# Fitting a minibinder to a HicB-like antitoxin

The surface this binder covered was a stretch of beta sheet, bordered by loops and a neighboring helical face. It offered exposed backbone along one strand, a patch of hydrophobic and aromatic side chains, and several acidic groups around the rim. It belonged to a bacterial protein containing a HicB-like antitoxin domain, of the kind found in toxin-antitoxin systems.

Target sequence: MYFIGNIFLNILRSAMNSIKIVIEHHEDGYIGYPLGFVRGAIVGQGDTYVAALKDTESAIQFFIEHYGKDEFLEHLAGGNSTIDAYIAEAAIS

Starting minibinder, 66 residues: DVIIRLSDDRAIEVRVTRNSDGKLIATVSIITSDGDAIPFLVDEFEEDETAVFTIGGRIVPLVYEQ

In silico complex, binder last:
Amino acid sequence: MYFIGNIFLNILRSAMNSIKIVIEHHEDGYIGYPLGFVRGAIVGQGDTYVAALKDTESAIQFFIEHYGKDEFLEHLAGGNSTIDAYIAEAAIS
Amino acid sequence: DVIIRLSDDRAIEVRVTRNSDGKLIATVSIITSDGDAIPFLVDEFEEDETAVFTIGGRIVPLVYEQ
């Protein structure tokens, strides 16, 4: 059941201690950063979405290598879970 | 003020200023080729807190003391 598989993947994503990464598309490239990181920033860059995501993951790993995983998790909005971020449009006239 | 820039086509600026309450405000911006700063992250933290910026594989710990 492919619909059940999609629901299962969403549940797994919510249950995993995964890091939510925001990727922004700017005119001259892409940047990435972990959602909810406070007292600083971790920023990745790339010419494509995938390149920026990989660079962001690498920057997170580099932080963890220098300061440890517990320090990284402390910076994620005081250790509480960040739920999600959504992009929506509203017409303004 | 502390300004950190990567010298490449996608320069990232971190500007740290101090407000009247003694708290520090860090603004992370993209610097365009025209020299305009486009902020995308803003964070406020206490003077005695350690803030760490990792940009383009460079770690810059900021400890602001009086």

All structures and outcomes here were computed rather than measured, and real binding may differ.

In the starting model, binder strand 5 paired with the target's sheet, with V52 and T54 making backbone hydrogen bonds to target R39, A41 and V43. Binder F40, on strand 4, rested on target I31, Y33 and V43. On the flanks, binder R10 formed a salt bridge with target D47, and binder I59 lay against the target's helical residues F62, H66 and Y67.

A script chose the mutations, and each trial started from the best design so far, called the parent sequence.

## Trial 1: F40M and V52S

The F40M/V52S variant was expected to show weaker binding than the parent sequence and was dropped. Binder F40 had covered target I31, Y33 and V43, while binder V52 had met target F63 and Y67. The variant could not be placed reliably, so its contacts were unknown. Losing a ring at one site and turning the other polar may have weakened hydrophobic packing, though this trial could not separate the two effects.

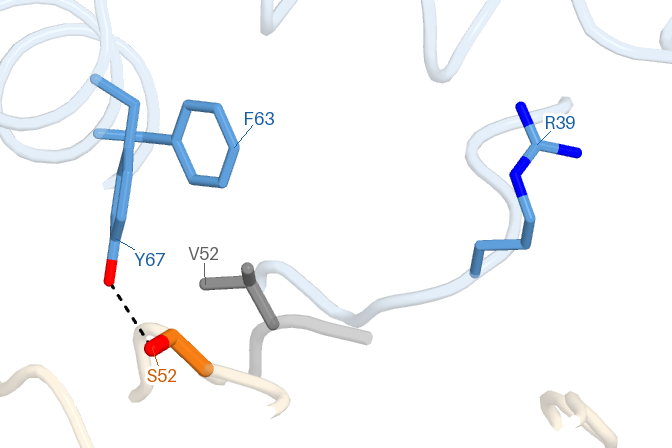
V52S near target R39, F63 and Y67, with the old side chain in gray, the new one in orange and target residues in blue. Here and below, any dashes link polar atoms that lie close in one sampled model; the text goes by what most predictions agree on, which may be fewer bonds.

## Trial 2: D43N

Next to the parent sequence, the D43N variant was predicted to bind about equally well. On binder strand 4, D43 had touched target V38 and hydrogen-bonded to the backbone of target R39. Asparagine, similar in shape but uncharged, lost the V38 contact and bonded to the backbones of both R39 and G40. The exchange apparently gained little, and aspartate stayed.

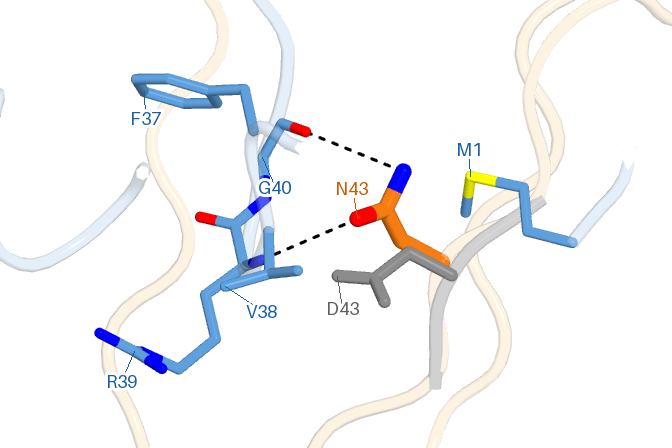
D43N with target V38, R39 and G40 nearby.

## Trial 3: D8R and D9H

Relative to the parent sequence, D8R with D9H was computed to be neutral for binding. Both sat in a binder loop. Position 8 made no lasting contact before or after, and position 9 only grazed target D28 in either form. So little contact may explain why removing two negative charges hardly mattered. Neither mutation was kept.

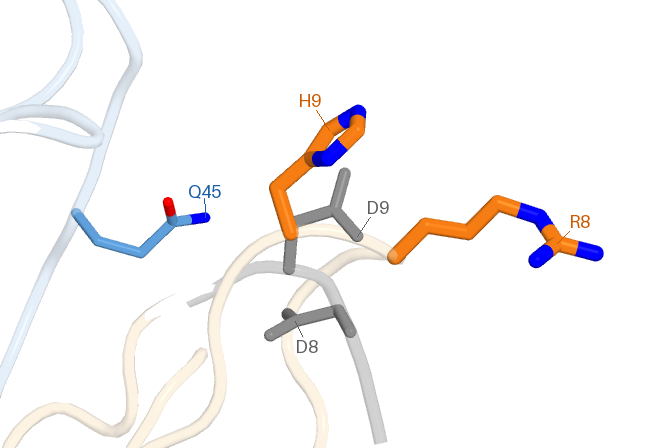
D8R and D9H shown with target Q45.

## Trial 4: D9Y

As a variant of the parent sequence, D9Y was a weaker binder in the prediction and was discarded. Binder D9 had only brushed target D28, and the tyrosine variant gave no trustworthy complex. The contacts did not explain the loss, especially since this loop had just tolerated histidine alongside D8R.

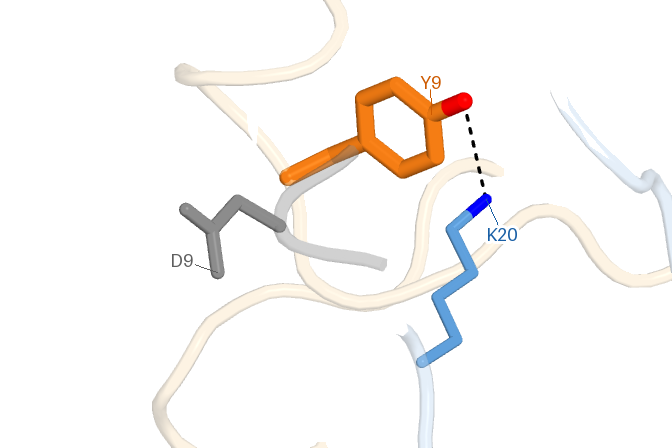
D9Y near target K20, with the old binder overlaid on the new pose.

## Trial 5: R10H

The R10H variant was expected to show binding on par with the parent sequence. From binder strand 2, R10 had lain against target D28 and Q45 and paired its charge with target D47. The shorter histidine only just reached Q45. Losing the salt bridge at no evident cost suggested that it contributed little, as often happens when water competes for charged groups. Arginine remained.

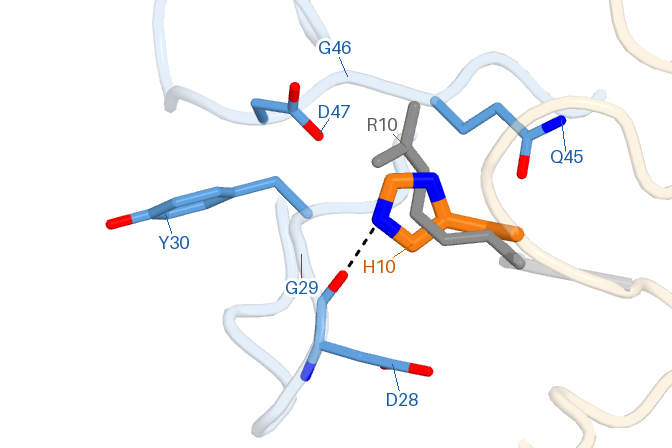
R10H beside target D28, Q45 and D47.

## Trial 6: F53N

Compared with the parent sequence, the F53N variant bound worse in the model and was set aside. Binder F53, within the pairing segment of strand 5, had rested on target G40 and A41. No dependable arrangement emerged with asparagine. A small polar residue probably covered this surface poorly, and asparagine is also less comfortable in a beta strand.

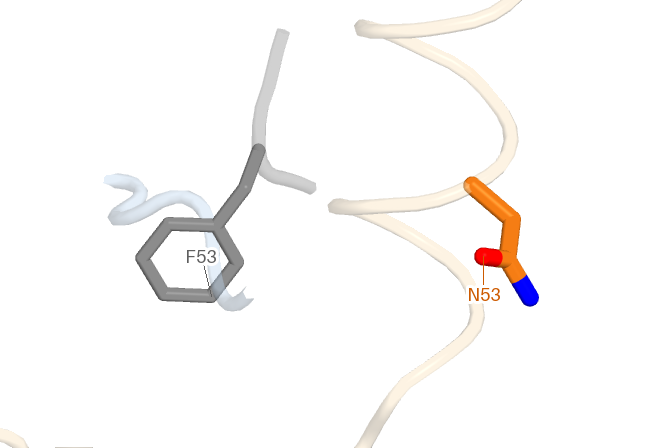
F53N, with the old binder superimposed on the new pose.

## Trial 7: R10Y and V28A

R10Y with V28A was predicted to be detrimental to binding, and the parent sequence stood. Binder R10 had contacted target D28, Q45 and D47, whereas V28, on binder strand 3, had only skimmed target A41. The variant's placement was too uncertain to interpret. Tyrosine may have fitted badly where histidine was tolerated, or alanine may have left a gap in the packing, but neither mutation was tested alone.

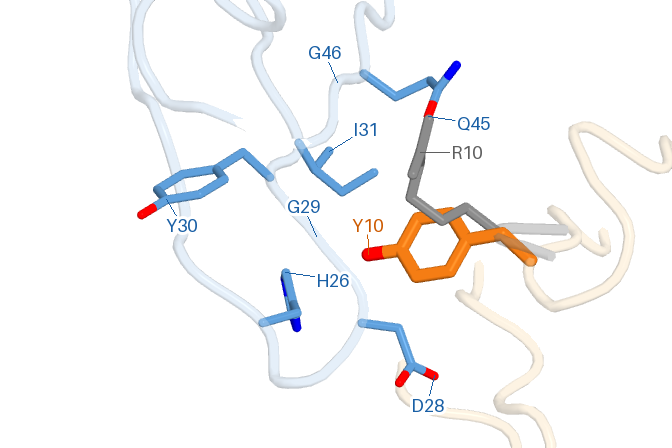
R10Y among target H26, D28, I31 and Q45.

## Trial 8: E49G and V52L

As a variant of the parent sequence, E49G/V52L was modelled as a weaker binder and went no further. Binder loop residue E49 had leaned on target R39, and binder V52 had joined the strand pairing while touching target F63 and Y67. The new contacts could not be established. Glycine might have loosened the loop, or leucine might have suited the strand less well than the compact, beta-branched valine.

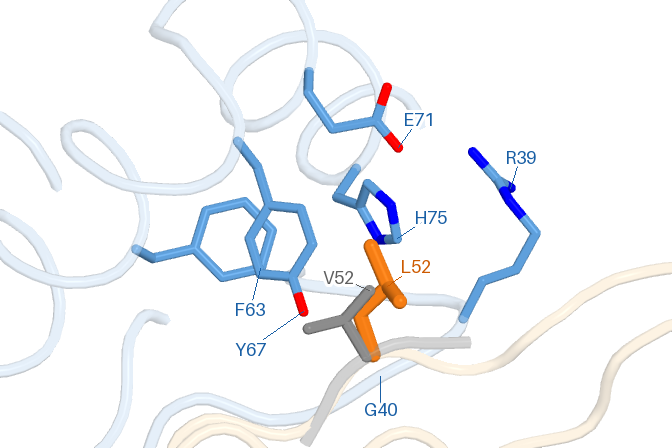
V52L with target R39, F63, Y67 and H75 around it.

## Trial 9: D36R and G57R

The D36R/G57R variant was expected to show far stronger binding than the parent sequence and replaced it. In a binder loop, G57 had scarcely reached target F62. Arginine lay against that ring, hydrogen-bonded to target S58 and formed a salt bridge with target E65. Position 36, on binder strand 4, had no persistent contact in either form. Elsewhere, binder T54 gained contact with target A59, and binder F53 lost target A41.

The contacts at position 57 offered a tempting explanation, but the mutations arrived together. The pair also made the binder more positive, which may have suited the target's acidic rim.

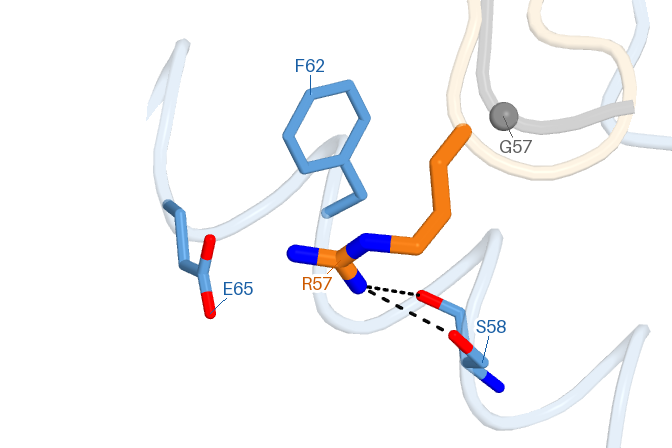
G57R beside target S58, F62 and E65.

## Trial 10: F53L

Next to the new parent sequence, the F53L variant was predicted to bind better and was carried forward. By now binder F53 touched only target G40, whereas leucine reached target A41 and V43. Around it, binder L6 and R10 gained contacts with target Q45, and binder F45 with target R39. Binder I12 lost target Q45, and binder V52 lost its contact with target F63 and its backbone bond to target R39.

Together with F53N, this suggested that the position needed a hydrophobic side chain, with leucine's branched tip fitting these small aliphatic neighbors better than a flat ring.

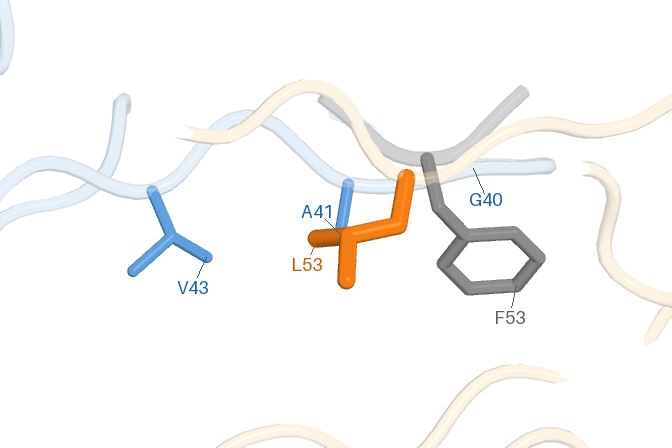
F53L against target G40, A41 and V43.

## Trial 11: F40M

Relative to the parent sequence, F40M was computed to be highly detrimental to binding and was rejected. Methionine on binder strand 4 touched the same target residues as phenylalanine: I31, Y33 and V43. The partners alone therefore did not explain the loss. A broad, rigid ring plausibly covered the patch more fully than a flexible chain. This also made F40M a possible contributor to the first trial's result.

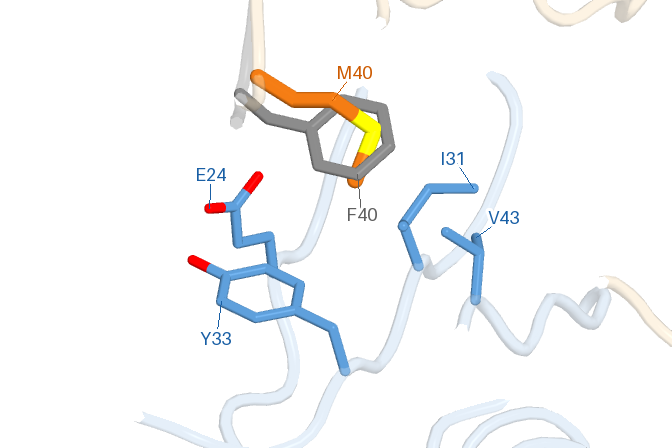
F40M facing target E24, I31, Y33 and V43.

## Trial 12: R57D

As a variant of the parent sequence, R57D was predicted to be about as effective a binder, so arginine stayed. Aspartate in this binder loop still met target F62 but lost the salt bridge to target E65. Since even charge reversal was tolerated, that bridge was unlikely to explain the large gain in trial 9. Contact with F62, the D36R mutation or both remained candidates.

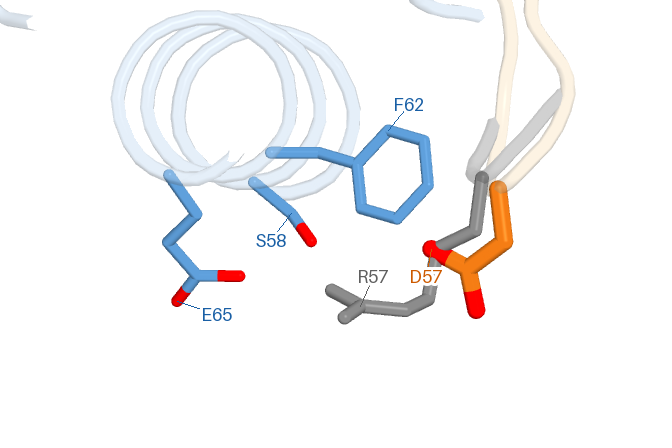
R57D near target S58, F62 and E65.

## Trial 13: D43E

The D43E variant was expected to bind on par with the parent sequence and was not adopted. Glutamate on binder strand 4 preserved the hydrogen bond to the backbone of target R39 but lost contact with target V38. Elsewhere, binder R36 formed a salt bridge with target E27. Extending the same negative charge by one carbon seemed to offer no net advantage.

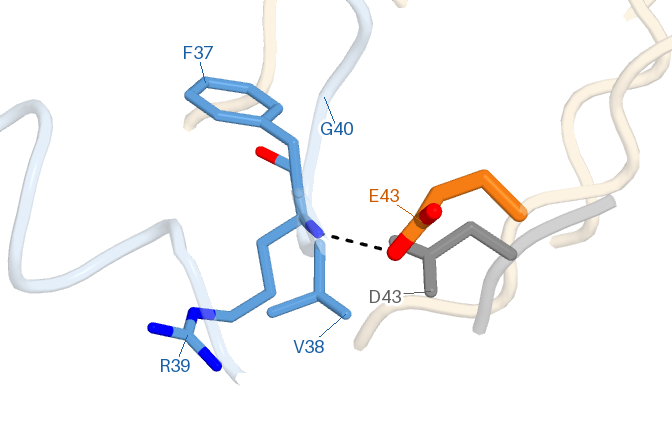
D43E alongside target F37, V38, R39 and G40.

## Trial 14: D43T

Set against the parent sequence, the D43T variant bound better in the prediction and became the new parent. Threonine gave up aspartate's contact with target V38, hydrogen-bonded to the backbones of target R39 and G40, and nestled against G40.

Asparagine had bonded to both residues without benefit in an earlier parent, so those bonds and the loss of charge seemed insufficient. Threonine's advantage more likely came from its close fit at G40, or from a beta-branched shape that favored binder strand 4.

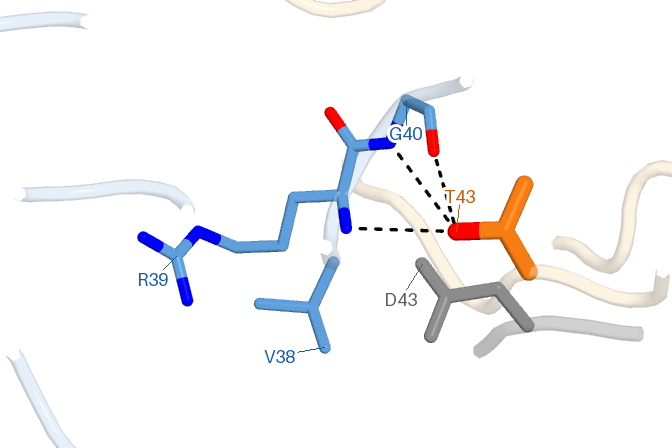
D43T next to target V38, R39 and G40.

## Trial 15: R57M

R57M was modelled as neutral for binding relative to the parent sequence, which was retained. In this parent, binder R57 only grazed target F62, while methionine settled against the ring. Positive, negative and nonpolar side chains had now performed similarly here, suggesting little chemical preference at this loop position.

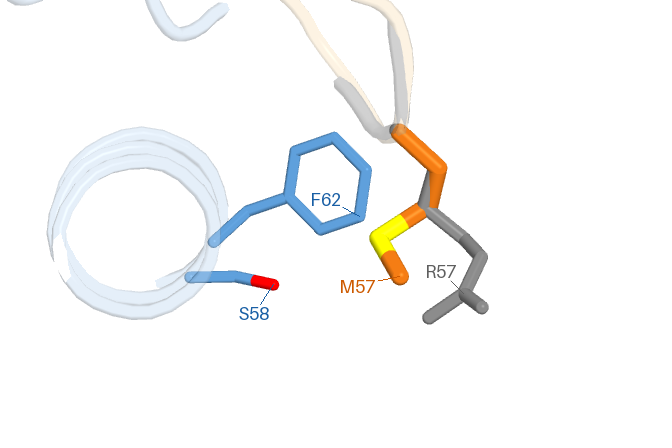
R57M with target S58 and F62.

## Trial 16: I30N and I59Y

As a variant of the parent sequence, I30N/I59Y was predicted to be a far weaker binder and was discarded. On binder strand 3, I30 had covered target H26 and I31, and asparagine traded both for a hydrogen bond to target D28. On binder strand 6, Y59 kept isoleucine's contacts with target F62 and H66, added target Y67 and hydrogen-bonded to H66. Binder I12 regained target Q45, but binder R10 lost its bond to Q45 and binder L53 lost target V43.

New hydrogen bonds apparently could not repay the lost hydrophobic packing. The bulkier tyrosine might also have shifted the interface, so neither mutation could be blamed alone.

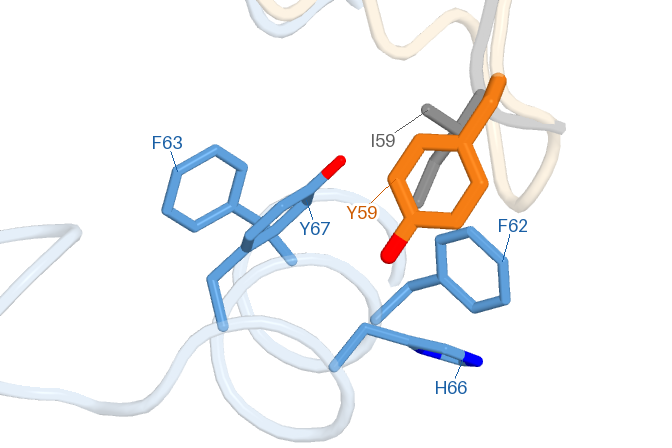
I59Y among target F62, F63, H66 and Y67.

## Trial 17: T50D

The T50D variant was expected to show much the same binding as the parent sequence. Binder loop residue T50 had touched target Y67 and E71 and hydrogen-bonded to target H75, while aspartate held no consistent contact. Those interactions seemed dispensable, although the contacts did not reveal why. Threonine stayed.

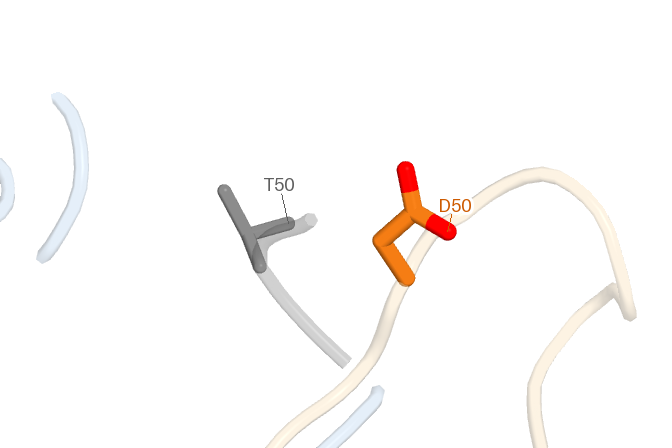
T50D, with the old binder laid over the new pose.

## Trial 18: I38Y

Next to the parent sequence, the I38Y variant was computed to bind about equally well and was not kept. Both side chains, on binder strand 4, only brushed target H26, so the larger ring apparently found little extra surface. Binder R10 gained contacts with target D28 and G29, and binder S33 a hydrogen bond to target D28, without evident benefit.

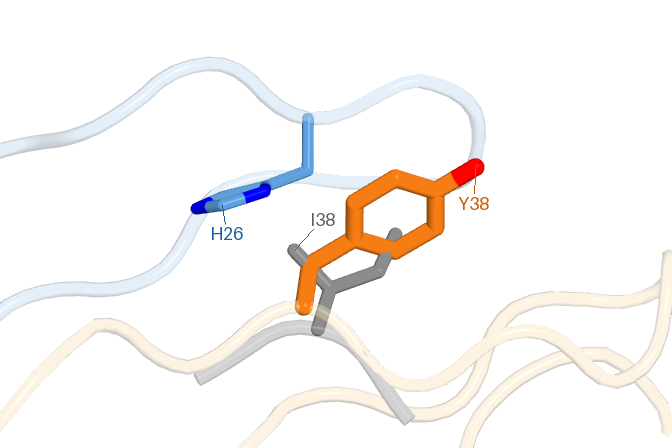
I38Y near target H26.

## The final design: D36R, D43T, F53L and G57R

The best design was the parent sequence established in trial 14. It was predicted to bind far better than the start, with a confidently modelled interface that included a salt bridge between binder R36 and target E27.

Final sequence: DVIIRLSDDRAIEVRVTRNSDGKLIATVSIITSDGRAIPFLVTEFEEDETAVLTIGRRIVPLVYEQ

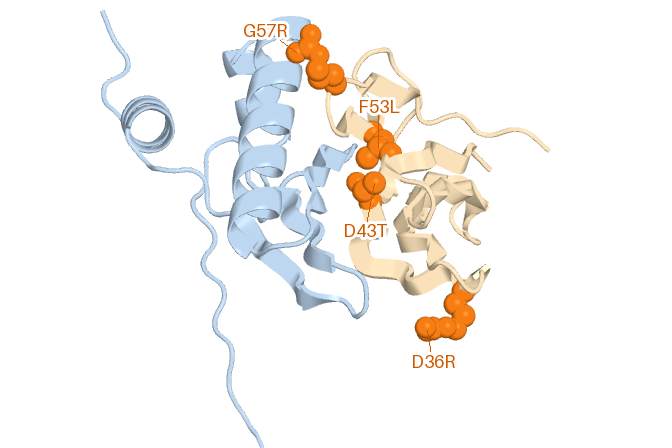
The whole final complex, with the target in pale blue, the binder in pale orange and side chains that differ from the start as orange spheres.

## What this target wants from a binder

The predictions favored strand pairing supported by well-fitted hydrophobic side chains. Binder V52 and T54 supplied backbone bonds to target A41 and V43. The clearest side-chain preferences on the binder were phenylalanine at 40, over target I31, Y33 and V43; leucine at 53, against target A41 and V43; and threonine at 43, beside the backbone of target R39 and G40. The models also supported keeping binder I30, V52 and I59, though that evidence came only from paired mutations.

Binder R36 and R57 were favored as a pair, yet position 57 also accepted aspartate or methionine, each touching target F62. The salt bridges from binder positions 10 and 57 appeared optional, as did the contacts of binder T50.

The predictions argued against methionine at binder position 40, asparagine at 53 and tyrosine at 9. More tentatively, they discouraged giving up hydrophobic packing on the target's sheet in exchange for extra hydrogen bonds.